# Side-chain changes in a minibinder against a TauD/TfdA-like protein

The target is a TauD/TfdA-like domain-containing protein from Actinomadura macrotermitis, possibly a single domain of it: MLEHAPLTDAELVDAVSFAGTAVAAGNGTPGRLVWDVRPDPSSSPDVVSRGRDAFDPHTDSTHDDRPHPVIALAMVTPGEGGRSLLAPVARILDLLHARGQQEQARLLGDACFPFAGDGPDGHPIVRRPILTFDDRGGARVRYHGRILDWCARQPSGRLDDEHAAALDAFRSALLAPGTVSHLTLREGDVLVIDNHRVLHGRTEITGAGRRHVKRLKLDP

The starting binder has 63 residues: MKKIRIREGEIYPIDVPVDDGPPVRVAVHAVDIDDRETSKATVRSRIEDGEEILEIEFPDEEE

Co-folded model of the target and the binder:
Amino acid sequence: MLEHAPLTDAELVDAVSFAGTAVAAGNGTPGRLVWDVRPDPSSSPDVVSRGRDAFDPHTDSTHDDRPHPVIALAMVTPGEGGRSLLAPVARILDLLHARGQQEQARLLGDACFPFAGDGPDGHPIVRRPILTFDDRGGARVRYHGRILDWCARQPSGRLDDEHAAALDAFRSALLAPGTVSHLTLREGDVLVIDNHRVLHGRTEITGAGRRHVKRLKLDP
Amino acid sequence: MKKIRIREGEIYPIDVPVDDGPPVRVAVHAVDIDDRETSKATVRSRIEDGEEILEIEFPDEEE
């Protein structure tokens, strides 16, 4: 019996082409479409994707004016733990409304929340909304808790009390039971995510085995 | 033709044909992916009865 070959970059790009066009997105290697994500103890501890700790639900490219709308994640080598976390922003918004927090939801739409990139050269802090709405009234989200926290500790990233409270309300809704669902990706599985509408993350990687994920960002 | 309909909030695994290899299992979160028409797939996002539906169609005879 022939061995099952690992998913290749070409197979991944082909398999997700229904969802968009793969792009080279923010890195040190020009033109690279597919990113190999592995735990790497020599990597900076600020790069959560290369650690073993849980990566809380977030969206990618939060500093960007126009974050890529689609992320694809392919499981090449499963480890132990590291289950995918998915949290639709629509559920968070429903909770804010059910809790009478309409004012906090409105404040989350102000373009004052601080974001920065995480590259080696650093990025200036930019101010963006967390919640926006498309032409049909559908909610969209920009959120990365760790980046928001780091930025808020900088003088240029400080939030006033009103917007800090709105952010706290968002976090409470994200942590509420039932907001986050779990999905286990098996070897060869690919997850396609709307980066504008769904926060994604993973649980802690717990075993000694190697975990290897391929990541792709897609535009229209 | 294989036609798949995914409702908003649903995670639905599909087997996606590729040129050089076995089909790839893709778990799609039903999302607002732009309408697309390629040689490999037709994708439409629309609203039926107040629900968002993602329709993906893979032609049988081409792949």
């Amino acid at each position: 019996m022939l061995e099952h070959a690992p998913l290749t970059d070409a197979e991944l790009v082909d398999a997700v082409s229904f969802a968009g066009t793969a792009v080279a997105a923010g890195n040190g290697t020009p033109g690279r479409l597919v990113w190999d994500v592995r735990p790497d103890p020599s990597s900076s501890p600020d790069v959560v994707s290369r650690g073993r700790d849980a990566f809380d639900p977030h969206t990618d490219s939060t500093h960007d004016d126009r974050p890529h709308p689609v992320i694809a994640l392919a499981m090449v080598t499963p480890g132990e733990g590291g289950r995918s976390l998915l949290a639709p922003v629509a559920r968070i918004l429903d909770l804010l409304h059910a809790r009478g927090q309409q004012e906090q939801a409105r404040l989350l739409g102000d373009a004052c929340f601080p974001f920065a990139g995480d590259g080696p050269d650093g990025h200036p802090i930019v101010r963006r909304p967390i919640l926006t709405f498309d032409d049909r009234g559908g909610a969209r989200v920009r959120y990365h808790g760790r980046i928001l926290d780091w930025c808020a500790r900088q003088p240029s990233g400080r939030l006033d009390d009103e917007h800090a409270a709105a952010l706290d309300a968002f976090r409470s809704a994200l942590l509420a039971p039932g907001t986050v669902s779990h999905l286990t990706l098996r070897e060869g599985d690919v997850l396609v995510i709307d980066n504008h509408r769904v926060l994604h993350g993973r649980t802690e990687i717990t075993g000694a085995g190697r975990r290897h994920v391929k990541r792709l960002k897609l535009d229209p | 033709m294989k036609k798949i309909r995914i409702r908003e909030g649903e995670i639905y695994p599909i087997d996606v044909p590729v040129d050089d290899g076995p089909p790839v299992r893709v778990a799609v979160h039903a999302v607002d992916i732009d309408d697309r028409e390629t040689s490999k797939a037709t994708v439409r996002s629309r609203i039926e009865d107040g629900e968002e539906i993602l329709e993906i169609e893979f032609p049988d005879e081409e792949e």

The binder's third strand pairs with a target strand through backbone hydrogen bonds to Val190 and Val192. Nearby, a target helix presents Asp14, Ala15 and Phe18, while target Asp134, Asp194 and Arg197 form a patch of mixed charge.

All structures and outcomes here are computed, not measured, and real binding may differ. Each variant is compared with the baseline, the best design up to that point.

## Arg25Asp and Val28Ile

This pair is predicted to fall far below the starting design. In the third strand, binder Arg25 forms a salt bridge with target Asp189, and binder Val28 touches target Phe18. An aspartate at 25 could repel that acid, but the variant cannot be placed reliably, so its contacts are unknown.

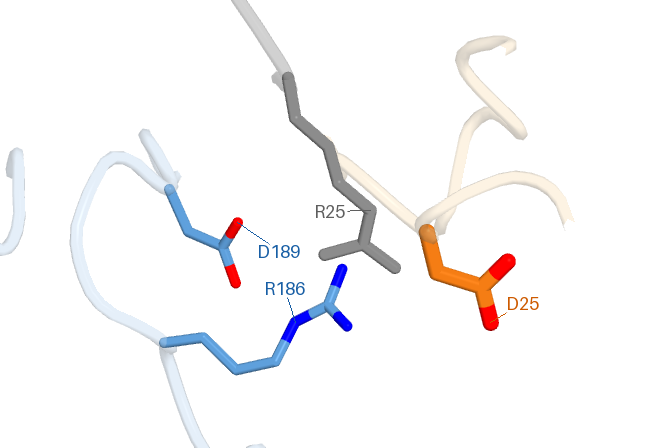
Arg25Asp, laid onto the earlier design's pose near target Arg186 and Asp189, with the old side chain gray, the new orange and target residues blue. Dashes in these pictures mark polar contacts in a single prediction; the text goes by what most predictions agree on, which may be fewer bonds.

## Ala27Leu and Asp32Arg

The modeled interface is far better than the baseline's. Binder Leu27 keeps the strand pairing and adds packing against target Leu183 and Leu191. In the following loop, binder Arg32 gives up aspartate's salt bridge to target Arg140 but forms one with target Asp134, formerly a like-charged neighbor. Hydrophobic burial and charge matching may both help, despite nearby target Arg136 and Arg197. Both changes are carried forward.

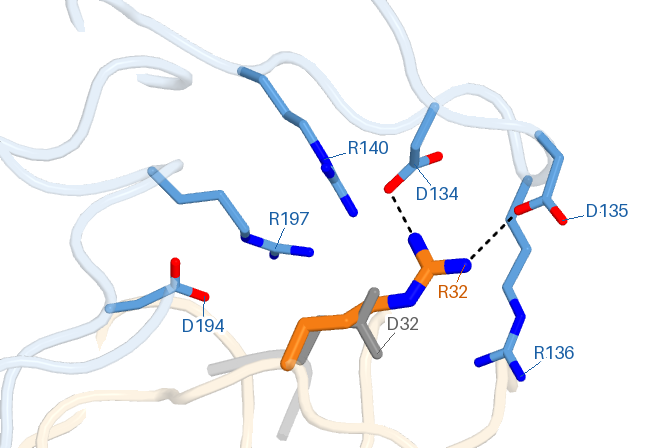
Asp32Arg among target Asp134, Arg136, Arg140 and Arg197.

## Leu27Ala and Arg32Lys

According to the prediction, these changes make the binder far worse at holding the target. Binder Ala27 keeps its backbone bonds but loses both target leucines. Binder Lys32 still pairs with target Asp134 but no longer lies against target Arg136. Lost packing is the likelier explanation, since the salt bridge survives.

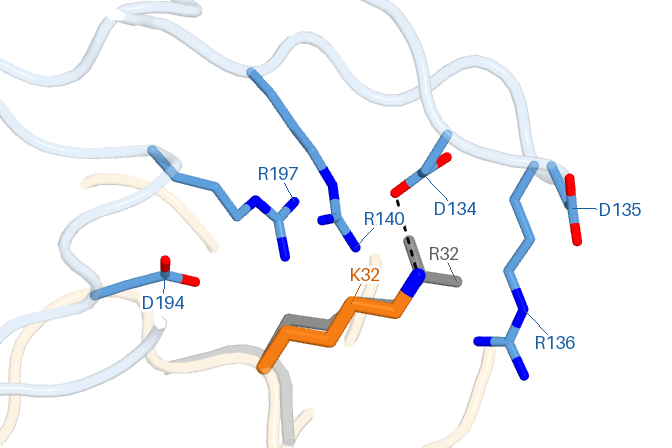
Arg32Lys among target Asp134, Arg136, Asp194 and Arg197.

## Ser45Asn and Pro59Ala

Binding is expected to stay about level with the baseline. Binder Ser45, in the fifth strand, only grazes target Arg136, and asparagine finds no lasting partner. Loop position 59 has no steady contact before or after. Neither change is kept.

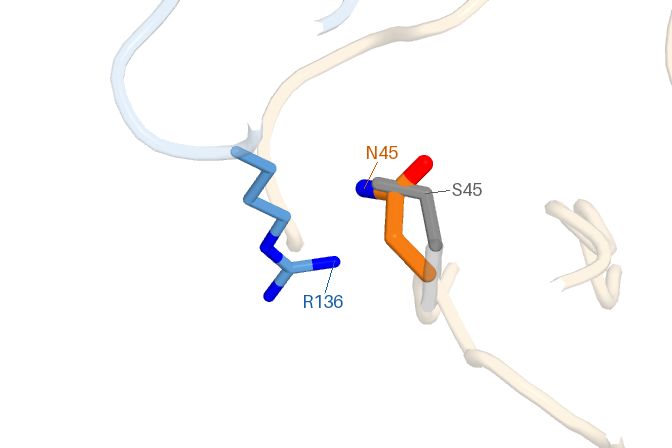
Ser45Asn near target Arg136.

## Leu27Lys and Arg46Asp

The modeled complex suggests that this pair loosens binding. Binder Lys27 gains a salt bridge to target Asp189 and a hydrogen bond to the backbone of target Thr184, but leaves target Leu191 and approaches positively charged target Arg186. Binder position 46 loses a faint contact with target Arg136, and binder Glu8 loses its bridge to target Arg197. The new polar bonds apparently do not repay these costs.

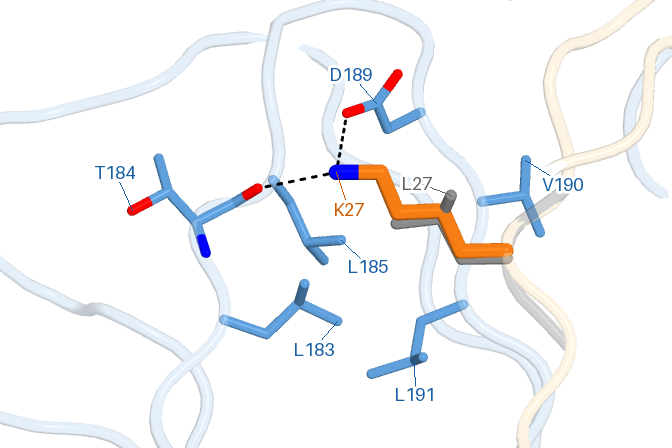
Leu27Lys beside target Leu183, Thr184, Asp189 and Leu191.

## Arg32Val and Arg36Met

This variant is predicted to underperform the baseline. Uncharged binder Val32 cannot form the salt bridge to target Asp134, and binder Glu8 again parts from target Arg197. Binder Met36, in the fourth strand, keeps target Gly20 and adds target Ala19, seemingly too little compensation.

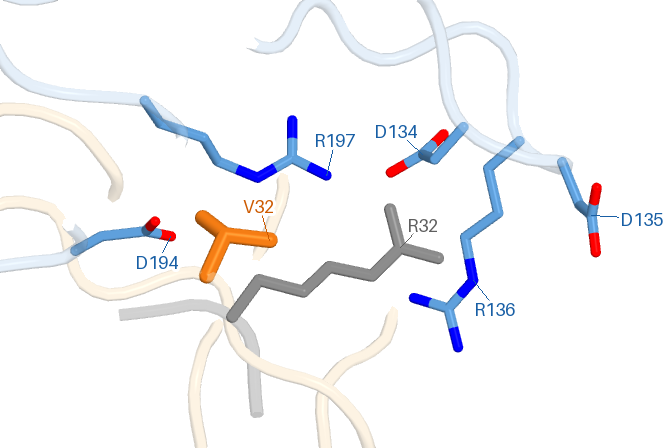
Arg32Val among target Asp134, Asp194 and Arg197.

## Ile14Thr and Asp19Lys

The computed interface is far better than the baseline's. Binder loop residue 19 hydrogen-bonds to target Asp14 through the backbone before and after, but lysine removes a close pairing of negative charges. It forms no new salt bridge, so relief of repulsion is a plausible reason. Binder position 14 makes no steady contact, though an indirect contribution remains possible.

Elsewhere, binder Ile11 gains packing against target Leu86 and Leu183, and binder His29 gains a backbone bond to target Asp194 as binder Arg32 loses one. Both changes join the baseline.

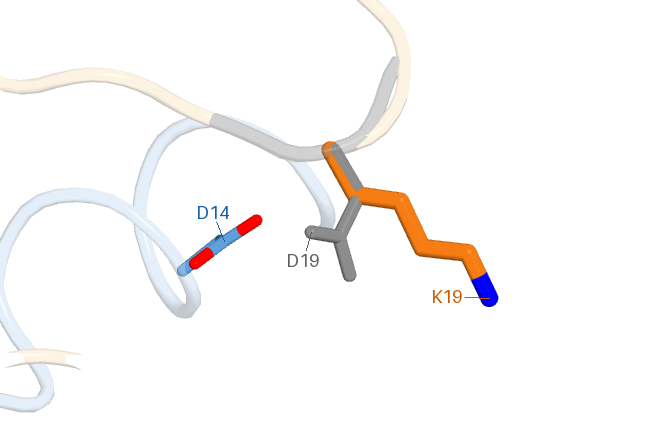
Asp19Lys beside target Asp14.

## Lys19Ala and Arg36Lys

By the prediction, this pair leaves the binder worse at holding the target. Alanine at binder position 19 keeps the backbone bond but removes a positive charge near target Asp14. Binder Lys36 merely brushes target Ser17 through Gly20, whereas the longer arginine rests against Gly20. Either difference could matter.

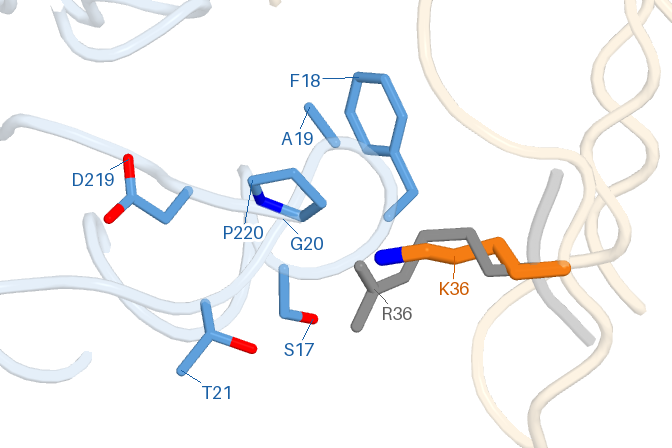
Arg36Lys near target Ser17, Phe18, Ala19 and Gly20.

## Arg36Glu and Lys40Met

With these changes, binding is expected to decrease sharply. Binder Glu36 loses contact with target Gly20. In a binder loop, Met40 gives up lysine's salt bridge and hydrogen bond to target Asp14 and scarcely reaches target Phe18. Removing two positive charges and adding a negative one probably suits this acidic helix poorly.

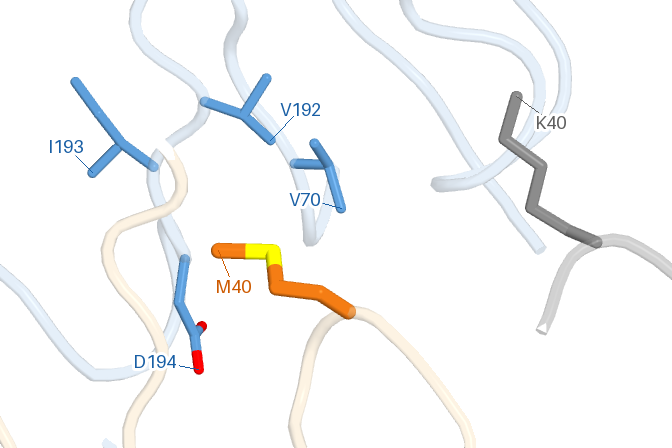
Lys40Met, with the old binder laid onto the new pose and target Val70, Val192, Ile193 and Asp194 drawn.

## Ser45Lys and Ile47Trp

The modeled complex points to much looser binding. In the fifth strand, binder Lys45 loses serine's backbone hydrogen bond with target Arg136, while binder Trp47 packs against that arginine as isoleucine does. Added positive charge and bulk may both fit badly there.

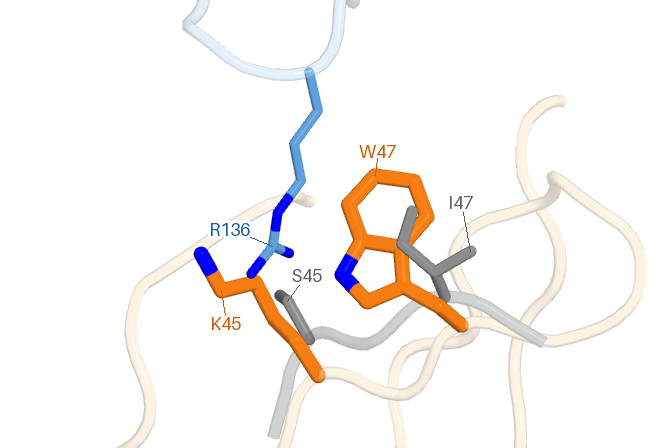
Ile47Trp and Ser45Lys beside target Arg136.

## Leu27Ala and Ile56Leu

This pair is predicted to trail the baseline by a wide margin. Binder Ala27 preserves strand pairing but loses packing against target Asp189 and Leu191. Binder position 56, in the sixth strand, touches target Phe18 either way. A second large setback involving Leu27Ala suggests that leucine's reach matters, although neither variant isolates it.

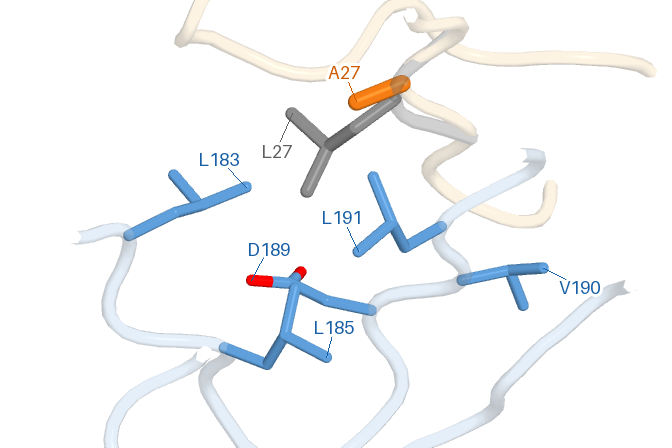
Leu27Ala beside target Leu183, Asp189 and Leu191.

## Ser45Asn and Arg46Phe

The modeled interface is likely worse than the baseline's. Binder Asn45 loses the backbone bond to target Arg136, and binder Phe46 makes no lasting contact where arginine made a faint one. Ser45Asn appeared harmless earlier, but serine lacked that bond then, so the cost of a change may depend on its surroundings.

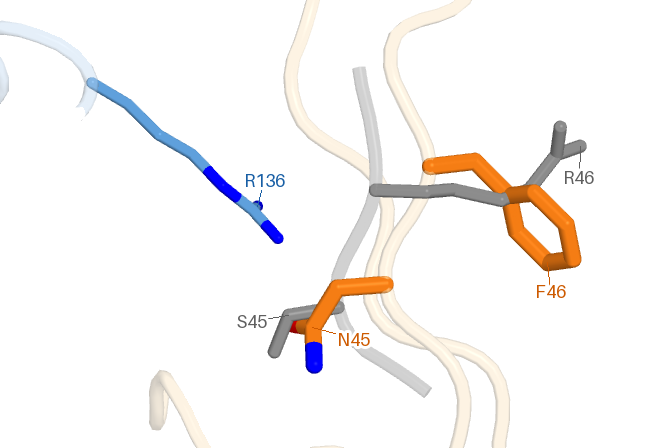
Ser45Asn and Arg46Phe near target Arg136.

## His29Phe and Phe58Ser

According to the prediction, this variant holds the target far less well. In the third strand, binder Phe29 keeps target Leu86 and Val198 and adds target Pro88, but loses the backbone bond to target Asp194. Small, polar binder Ser58 loses contact with target Phe18, as does binder Val28. Shorter strand pairing and thinner hydrophobic cover could both contribute.

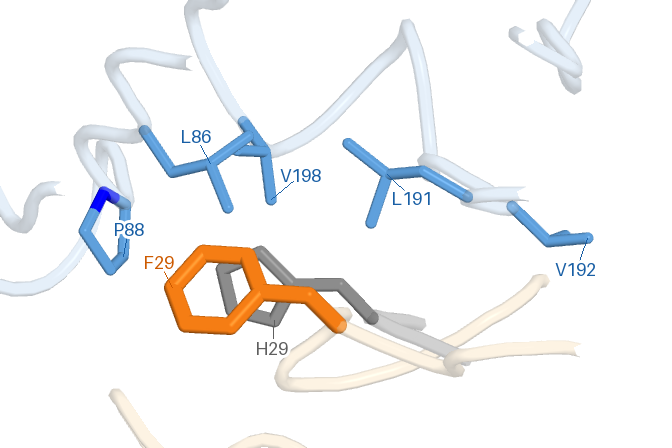
His29Phe among target Leu86, Pro88, Val192 and Val198.

## Ala41Phe and Glu52Asp

Binding is expected to drop steeply from the baseline. Binder Phe41, in the fifth strand, presses against target Ser17 and Phe18, where alanine hardly reaches. The shorter binder Asp52 keeps the salt bridge to target Arg197. These contacts do not explain the drop, though elsewhere binder Arg32 loses a bridge to target Asp135 and binder Lys40 a hydrogen bond to target Asp14.

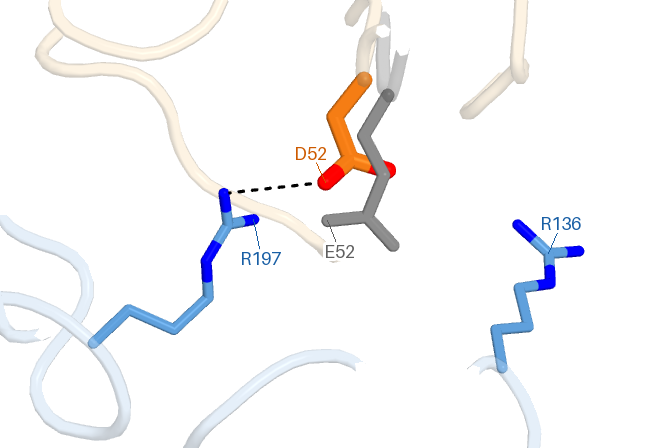
Glu52Asp near target Arg136 and Arg197.

## Val16Ile and Asp34Gln

The modeled complex suggests weaker binding. Binder Ile16, in the second strand, keeps target Ala15 and reaches target Phe18, but binder Phe58 loses that ring, perhaps through crowding. Binder loop residue 34 touches target Pro220 before and after.

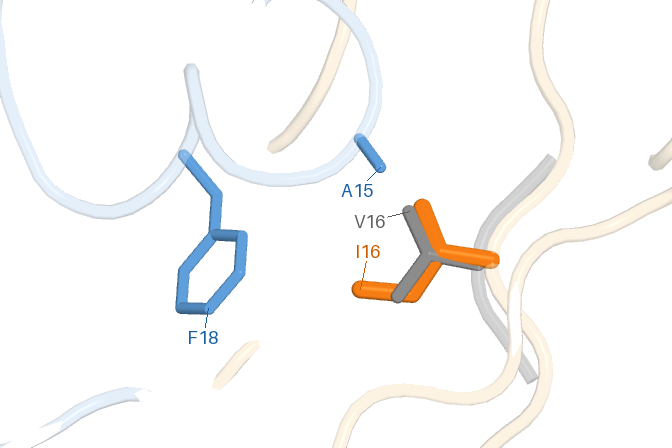
Val16Ile beside target Ala15 and Phe18.

## Val28Ile and Phe58Tyr

This variant is predicted to underperform the baseline. Binder Ile28 contacts target Phe18 as valine does, but binder Tyr58 only skims the ring that phenylalanine packs against. The extra carbon or the hydroxyl may disturb an already snug cluster.

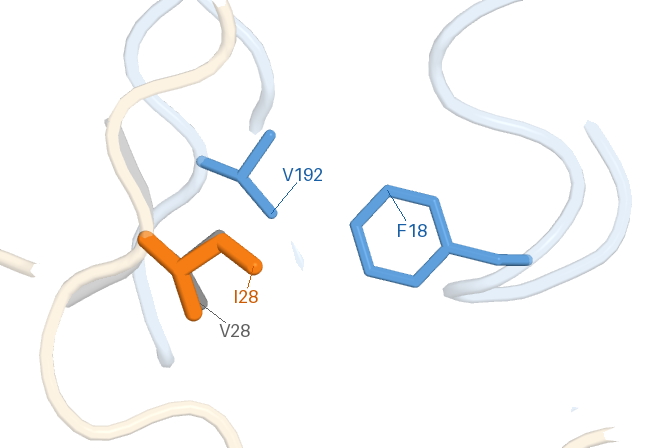
Val28Ile beside target Phe18 and Val192.

## The resulting design

The best design carries Ile14Thr, Asp19Lys, Ala27Leu and Asp32Arg, and is predicted to bind far better than the start, with a confidently modeled interface: MKKIRIREGEIYPTDVPVKDGPPVRVLVHAVRIDDRETSKATVRSRIEDGEEILEIEFPDEEE

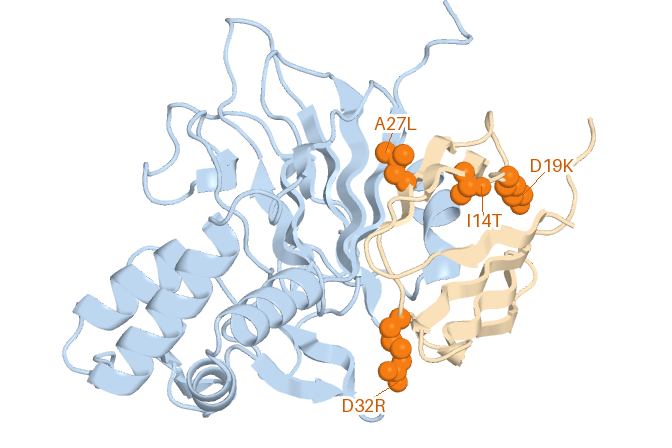
The final complex, with the target pale blue, the binder pale orange and side chains that differ from the start as orange spheres.

## What this target wants

The predictions favor a binder strand paired through positions 25, 27 and 29 with target Val190, Val192 and Asp194. Along it, they favor arginine at 25 facing target Asp189, hydrophobic leucine at 27 covering target Leu191, and histidine at 29. Around target Phe18, they favor keeping the nonpolar cluster of binder Val26, Val28, Val43, Ile56 and Phe58.

The preferred charge pattern places binder Arg32 by target Asp134 and Asp135, binder Lys19 and Lys40 by target Asp14, and binder Glu8 and Glu52 by target Arg197. Binder Arg36 rests against target Gly20, and small binder Ser45 bonds to target Arg136.

The predictions discourage acids facing the target's aspartates, alanine or lysine at binder position 27, and extra bulk around target Phe18 or Arg136. Because every variant pairs two changes, these preferences for single positions remain inferences.